# A minibinder for a cyclophilin-like domain, swap by swap

The target is a bacterial cyclophilin TM1367-like domain-containing protein.

Target sequence: MRLIMSVDGVDTCTIQVFEDKVPGIAKALREQLPQRSILQHGKIIGEMVFWTMPIVAPWENVMRTEEVGALRRKELGHARGSVCWYNPRQQFCVVYGDDLADEPLRISYIGEVIEGELELALAGHRNWLQQGQVVALRVEDAA

Starting binder sequence: MEFTEEQVELMVELYKKAVKNLEEQKKLNKELDPDADDKDDDPGNFFQDFYDLYPDLLKEVKKRL

This is the structural model for those sequences.
């Protein structure tokens, strides 16, 4: 399952969901998308954006956010492009760069950015400077 | 800081939907961690980064609830 994230009406990136690792979260997304929200910046965490997305979803593929970063740095050489779901606050989180604080917060590691990394990084930097853009998430129809 | 009427109405809608989900989401959170802090499930935390930066916006959203 692939998702399209858009910011202020402009498609920004494509996200691959790890359906084999997060089947319940994938089902919740398939049933309750598309949605719109307000884009927020995780300035204390680093190069990460997130939004409140009112979806009840199970915890799946749970690890600490610092462990997600470490895993991606080991396998890819960088942490950027991770996509996580923070269940307690119903938050969808997207990392757009490699400058991240280490945190012990538990989170569901649900996917990764597969296209549009540059556009996502530009949107992230704009959101750092001024929050509040309208973000939308939709399921990409399979061909 | 300028926020459009559409942005404010969207935040009100999101808050109401997220609050409606809270009891079910709290149950799932405690299944993972029985000692989970209920403060993470507080409706006031849904737009946490706006509390300090945009206090007038948060007031306006709460006023319309």
């Amino acid at each position: 399952m692939r998702l399209i994230m858009s910011v202020d009406g402009v498609d920004t990136c494509t996200i691959q969901v790890f359906e084999d690792k997060v089947p319940g979260i994938a089902k919740a997304l398939r049933e309750q998308l598309p949605q719109r929200s307000i884009l927020q910046h995780g300035k204390i965490i680093g190069e990460m954006v997130f939004w409140t997305m009112p979806i009840v979803a199970p915890w799946e593929n749970v690890m600490r956010t610092e462990e997600v970063g470490a895993l991606r740095r080991k396998e890819l050489g960088h942490a950027r492009g991770s996509v996580c779901w923070y269940n307690p606050r119903q938050q969808f989180c997207v990392v757009y760069g490699d400058d991240l604080a280490d945190e012990p917060l538990r989170i569901s590691y649900i996917g990764e950015v597969i296209e549009g990394e540059l556009e996502l990084a530009l949107a992230g930097h704009r959101n750092w400077l001024q929050q509040g853009q309208v973000v939308a998430l939709r399921v990409e129809d399979a061909a | 800081m300028e926020f459009t009427e559409e942005q404010v109405e969207l935040m009100v809608e999101l808050y109401k939907k997220a609050v409606k989900n809270l009891e079910e989401q709290k149950k799932l959170n405690k299944e993972l961690d029985p000692d989970a802090d209920d403060k993470d499930d507080d409706p006031g935390n849904f737009f946490q980064d706006f509390y300090d930066l945009y206090p007038d916006l948060l007031k306006e959203v709460k006023k319309r609830l």

All structures and binding outcomes here are computed predictions, not measurements.

## Where the binder's helices meet the target

Do the swaps Q25E, D49S and D52T impair binding to the target?

No, predicted binding is left intact, and the starting design remains the incumbent, the best so far. In the binder's helix 1, E25 loses glutamine's hydrogen bond to the backbone of target A57. In helix 2, S49 makes new hydrogen bonds to target Q40 and Q131, so gain and loss may cancel. Binder position 52 has no lasting contact either way.

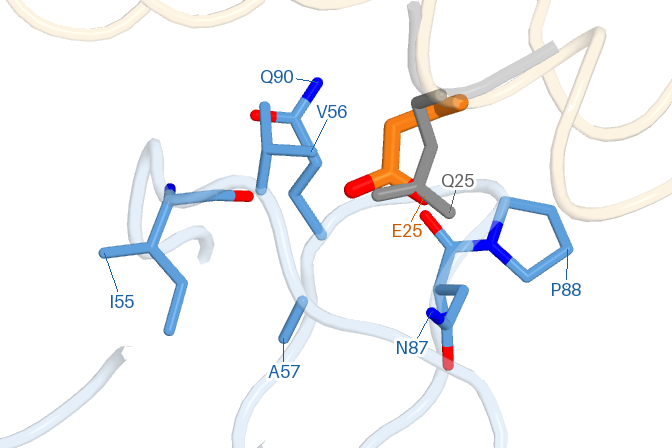
Q25E beside target V56, A57, N87 and Q90, with the old side chain gray, the new one orange and target residues blue. These views use one predicted model apiece and draw its polar contacts as dashes; the text counts only contacts that most of the models share.

Would A18M and D41E hurt how this binder sticks to the target?

No, they are predicted to have no real effect, and neither is kept. Methionine reaches target T52 while still touching P54, but the backbone hydrogen bond to target Q90 goes. Binder E41 settles against target P88. The added contact brings no clear benefit.

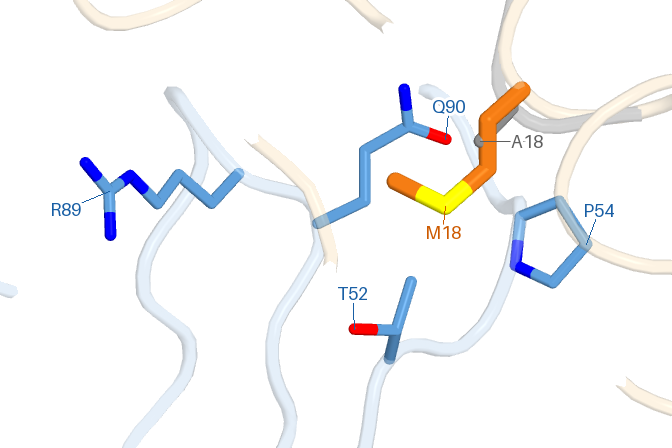
A18M among target T52, P54, R89 and Q90.

Should the design with L10R, N29D and F46D be considered a gain-of-binding variant?

No, it is predicted to lose binding heavily and cannot be placed reliably on the target. In the incumbent, L10 lies along target R36, S37 and I38, N29 hydrogen-bonds to target W59, and F46 covers target T52. Putting charges in place of two hydrophobic contacts is plausibly costly, though no single swap can be blamed.

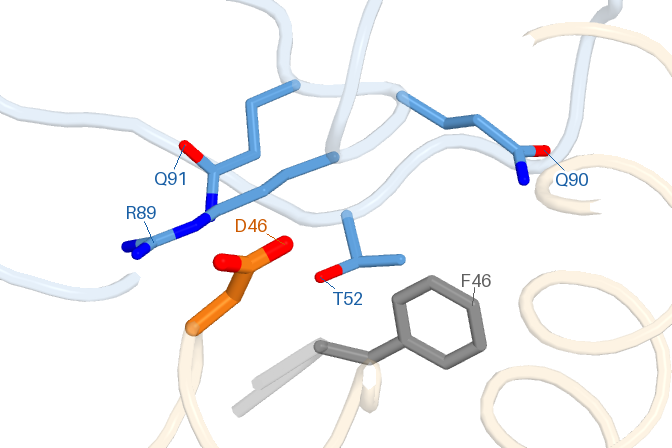
F46D laid onto the incumbent's pose, near target T52, R89 and Q90.

Do D41E, D49E and Y54W impair binding?

No, modelled binding is about the same, so the incumbent stays. Both glutamates only graze the target, as the aspartates did. Binder W54 gives up tyrosine's packing and hydrogen bond with target Q131, and binder D33 loses its salt bridge to target R106. These contacts appear dispensable here.

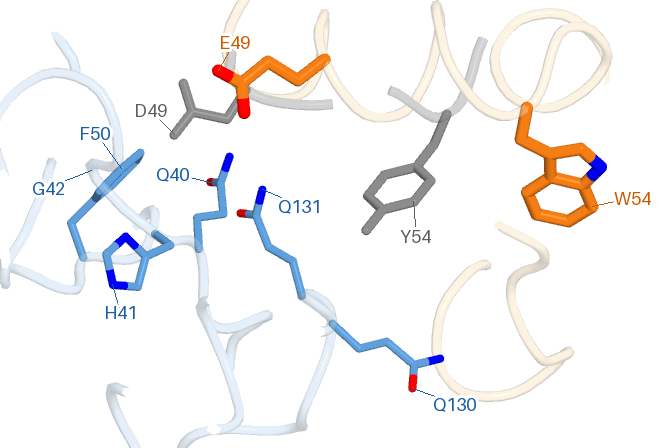
D49E and Y54W near target Q40, H41 and Q131.

## Along the target's P54–W59 loop

Would N21L and L32A hurt the binder's hold?

No, little change is expected, and neither is adopted. Binder N21 hydrogen-bonds to target Q90 and the P54 backbone, whereas leucine rests against target P54, I55 and V56. Packing on this nonpolar stretch may repay the lost bonds. The smaller binder A32 still touches target W59.

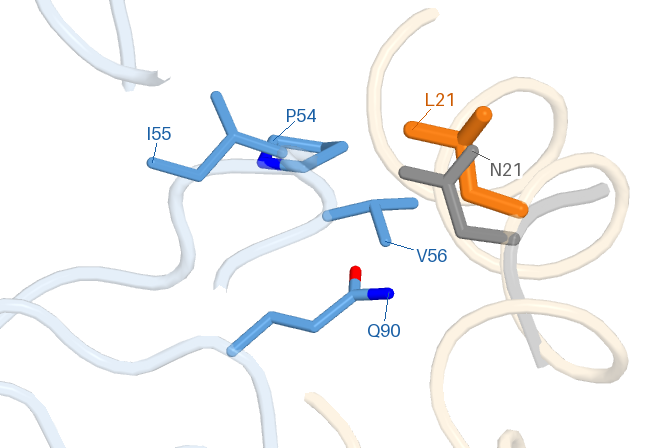
N21L beside target P54, I55, V56 and Q90.

Should E24S with L28Y count as a gain of binding?

No, the pair is predicted to be neutral and is not kept. Serine preserves the contact with target V56. Tyrosine lies against target A57 and P58, which leucine only brushed, but covering more of this loop yields no net advantage.

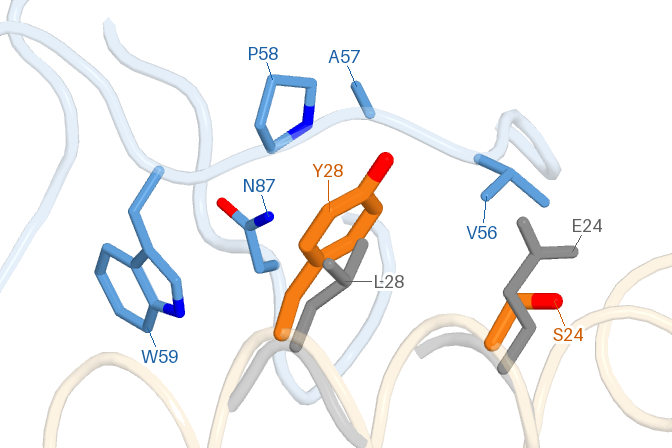
L28Y and E24S along target V56, A57, P58 and W59.

Do L14Y, L28I and D40S impair binding?

Yes, predicted binding is impaired. Binder Y14 adds target T52 and M53 to leucine's contacts with S37 and P54, and binder I28 gains a backbone hydrogen bond with target W59. However, serine loses binder D40's hydrogen bond to target Y86 and salt bridge to R89, and binder A18 loses its bond to target Q90. The bulky tyrosine may unsettle helix 1, but the swaps' effects cannot be separated.

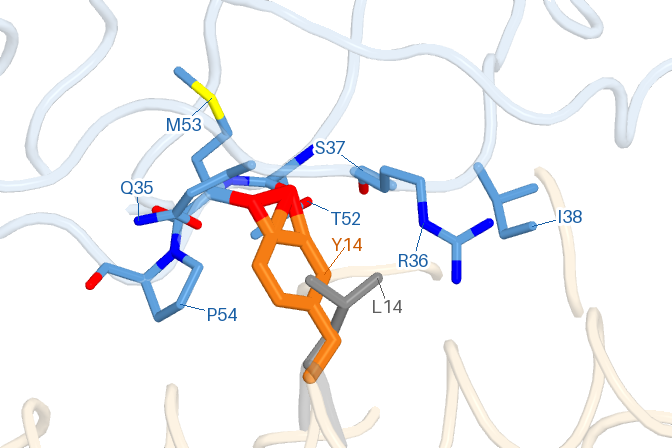
L14Y among target S37, T52, M53 and P54.

Would L32H, D40K and F47L hurt how the binder sticks?

No, the prediction is essentially unchanged, as is the incumbent. Histidine touches target V62 as well as W59, while binder L47 scarcely reaches target T52. Lysine forfeits binder D40's bonds to target Y86 and R89, which suggests that their loss alone does not explain the previous design's decline.

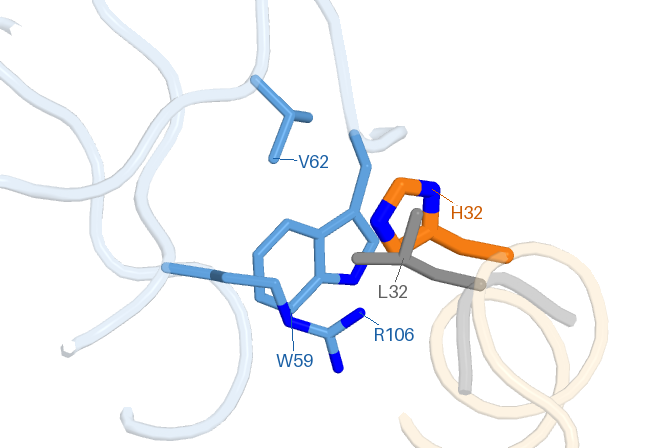
L32H near target W59, V62 and R106.

## The target's S37–Q40 strand and nearby loops

Should L14V with F50A be considered a gain-of-binding variant?

No, computed binding is neutral, and the incumbent stands. Alanine removes binder F50's contacts with target I38, Q40, Q131 and G132. Valine keeps target S37 and trades P54 for T52, while binder F3, L10 and Y15 pick up contacts. These gains may offset the missing ring.

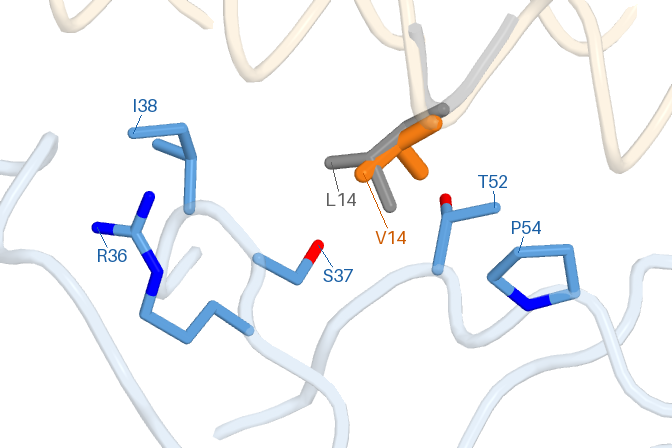
L14V beside target S37, T52 and P54.

Do K17R, F47L and D49F impair binding?

No, binding is predicted to hold level, and none is carried forward. Arginine stays on target P54 and adds a hydrogen bond to Q35. Binder L47 lets go of target T52, and binder F49, despite its size, only skims target Q40, H41 and Q131.

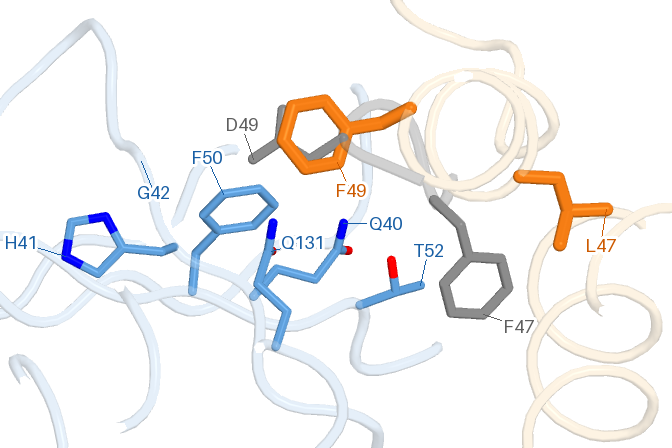
D49F and F47L near target Q40, H41, T52 and Q131.

Would Q7K, M11F and Q25E hurt the binder's hold on the target?

No, they are actually predicted to help, and all three enter the new incumbent. Binder K7 keeps the hydrogen bond to the target's G132 backbone and shifts its packing from I38 to V134. Binder F11 offers target I38 a broad, rigid ring in place of flexible methionine. Binder E25 touches target Q90 but loses the A57 bond. Since Q25E also appeared in a neutral design, the other swaps are likelier contributors, though neither is isolated.

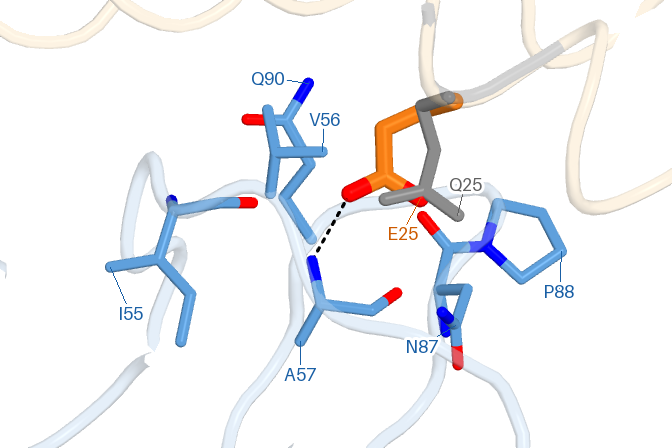
Q25E near target A57, N87 and Q90.

Should L10A, K17Y and N21V together count as a gain of binding?

No, the predicted loss is large, and no dependable bound arrangement emerges. Alanine is probably too short to replace binder L10 along target R36 to I38. Valine cannot make binder N21's side-chain hydrogen bonds, and tyrosine adds bulk where binder K17 meets target P54. The earlier tolerance of N21L casts some suspicion on position 10, without proving it responsible.

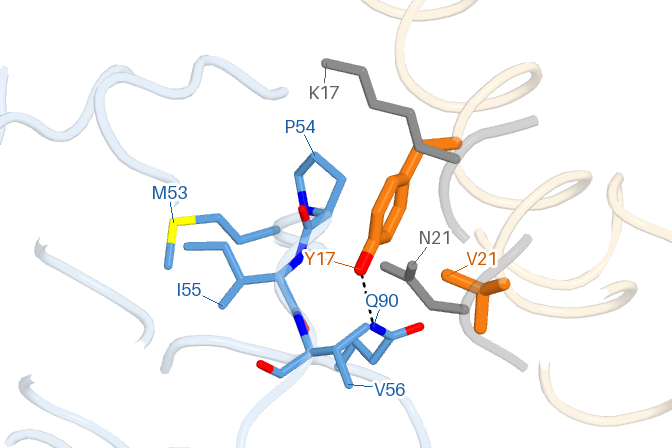
N21V and K17Y with target P54, I55, V56 and Q90.

Do L14V, D41Y and L57F impair binding?

No, they improve predicted binding, and all three join the incumbent. Binder V14 again trades target P54 for T52, and binder F3 and L10 again reach target G132 and V134, respectively. The smaller side chain may let helix 1 seat differently. Binder Y41 meets target P88 where aspartate had no lasting contact, and aromatic rings often pair well with proline. Binder F57 makes no stable target contact, leaving any contribution unexplained.

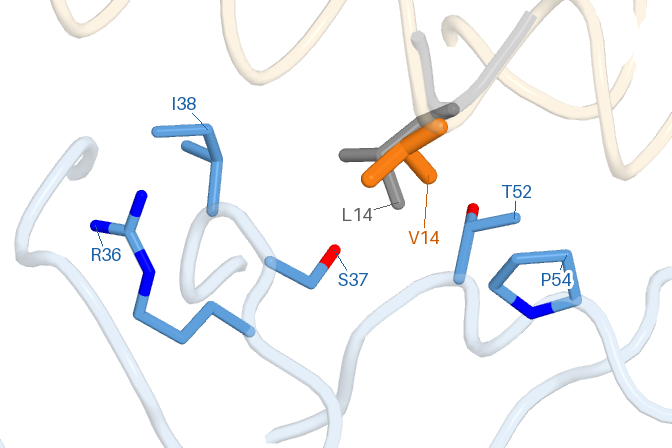
L14V among target S37, I38, T52 and P54.

Would E25Q and D49S hurt how the binder sticks?

No, they are expected to help, and both are carried forward. In the incumbent, E25 has come to hydrogen-bond with target N87 and the A57 backbone. The restored glutamine keeps the A57 bond, while binder N29 takes over bonding to target N87. Binder S49 hydrogen-bonds to target Q40 and Q131 and touches target F50, suggesting that a small hydroxyl fits better than a carboxylate. D49S was earlier part of a neutral design, so context probably matters.

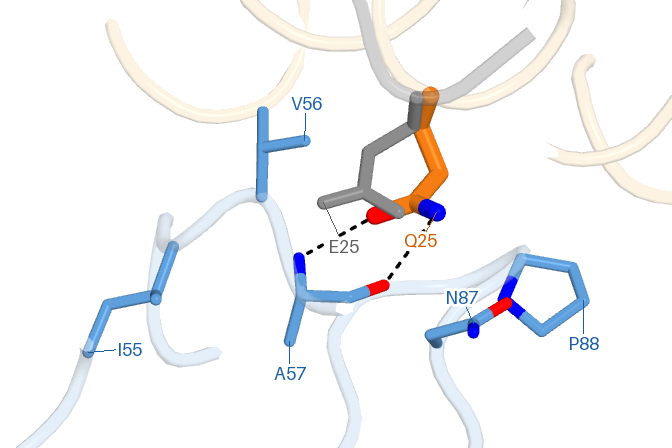
E25Q beside target V56, A57 and N87.

## The binder's connecting loop and its flanking helices

Should the design with L32Y, A36Y and R64K be considered a gain-of-binding variant?

No, it loses predicted binding. Both tyrosines reach target W59 and R106, while binder position 64 stays out of the interface. Binder N29 loses its bond to target N87, and binder S49 slips off target F50. The rings may disturb their neighbors, but the contacts do not fully explain the decline.

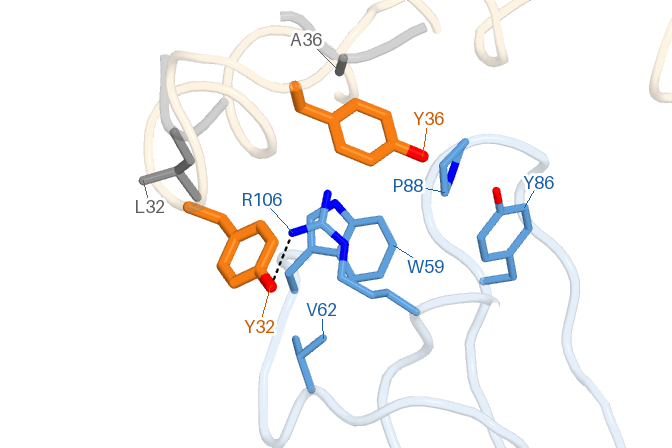
L32Y and A36Y near target W59, V62, P88 and R106.

Do Q25E, D38P and F50H impair binding?

Yes, modelled binding is severely impaired. Binder E25 retains only target V56, and histidine loses binder F50's contacts with target I38, Q40 and Q131. The hydrogen bonds from binder N29 to target N87 and binder S49 to target Q40 also go. Binder position 38 has no lasting contact before or after.

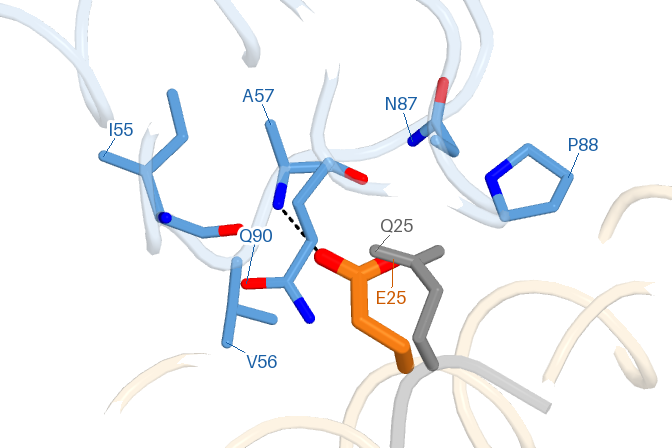
Q25E with target V56, A57, N87 and P88.

Would Q25E and F50H hurt without the proline swap?

Yes, they are predicted to hurt, though less. Binder E25 now bonds to target A57 and N87. Binder H50 touches target Q40 and F50 but misses I38 and Q131, and binder L10 also leaves target I38. A smaller, more polar ring may cover this patch poorly. Only D38P separates this design from the previous one, so proline appears to add harm, perhaps by constraining the binder's loop.

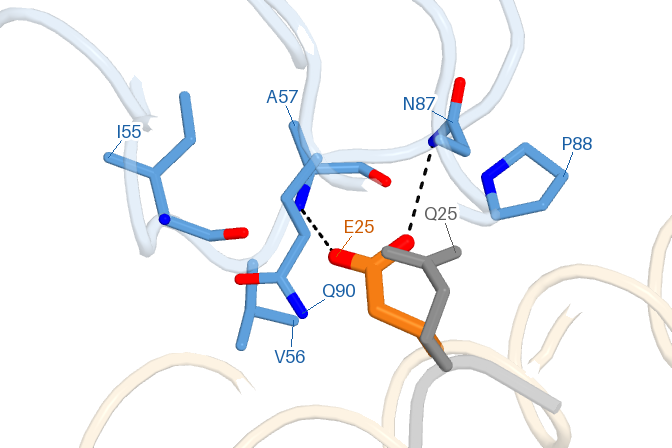
Q25E among target I55, V56, A57 and N87.

Should D40W, F46Y and Y54H together count as a gain of binding?

No, predicted binding falls sharply. Tryptophan keeps target P88 but loses the bonds to Y86 and R89, and histidine loses target Q131. Binder Y46 adds a hydrogen bond to target Q90, yet binder N29 and S49 lose theirs to target N87 and Q40. Earlier designs tolerated other swaps at 40 and 54, so these particular side chains, or their combination, may be the problem.

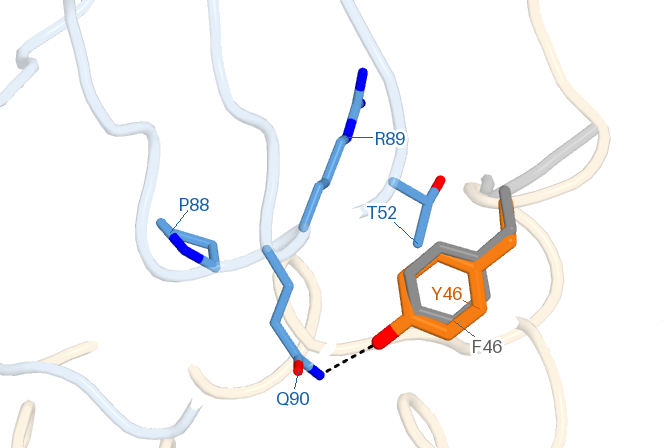
F46Y beside target T52, R89 and Q90.

Do V14P, Q25L and F50I impair binding?

Yes, computed binding is weaker. Proline moves from target S37 and T52 to P54, leucine loses the hydrogen bond to target A57, and isoleucine makes none of the ring's contacts. Binder E6 also loses its salt bridge to target R36, and binder N21 its bond to target P54. Proline lacks a backbone NH and may distort helix 1, though its effect is not isolated.

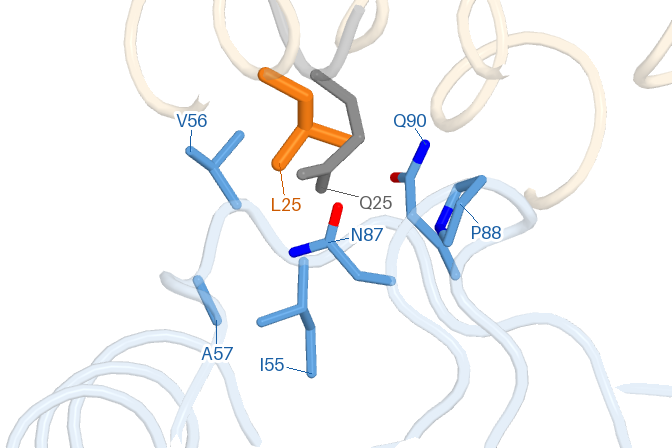
Q25L near target V56, A57, N87 and Q90.

## The whole interface

The best design is the incumbent formed by E25Q and D49S. It carries Q7K, M11F, L14V, D41Y, D49S and L57F, with position 25 back to glutamine. It is predicted to bind far better than the start, with a confidently modelled interface.

Final binder sequence: MEFTEEKVELFVEVYKKAVKNLEEQKKLNKELDPDADDKDYDPGNFFQSFYDLYPDFLKEVKKRL

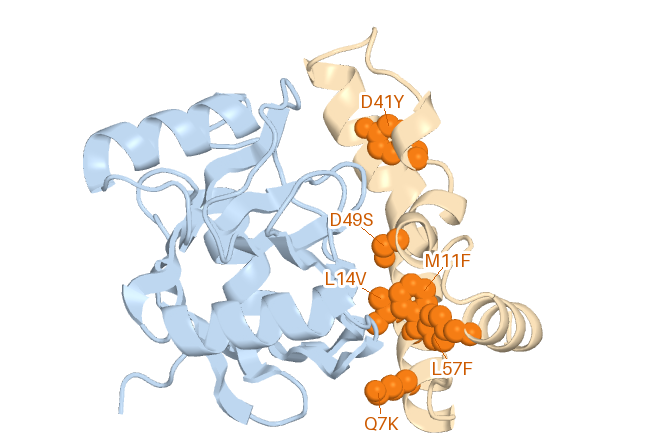
The final complex, with the target pale blue, the binder pale orange and side chains that differ from the start as orange spheres.

The predictions favor a hydrophobic face on helix 1, with binder L10, F11 and a compact V14 covering target S37, I38, T52 and V134. Beside them, binder E6 pairs with target R36, and binder K7 bonds to the target's G132 backbone. Farther along, the neutral amides of binder N21, Q25 and N29 supply hydrogen bonds to the target's P54–W59 loop, N87 and Q90, although leucine at 21 and glutamate at 25 can be tolerated.

Beyond that helix, the favored design places a ring at binder 41 against target P88, a small hydroxyl at 49 by target Q40 and Q131, and phenylalanines at 46 and 50 over target T52 and I38. Binder F50 can be spared in an early design, but every later design that replaces it, always along with Q25, fares worse.

Because the swaps come in groups, most individual preferences remain inferences. The predictions argue against shrinking or charging binder L10, replacing F46, introducing proline at 14 or 38, and adding large rings at 14, 32, 36 or 40 merely to touch more of the target.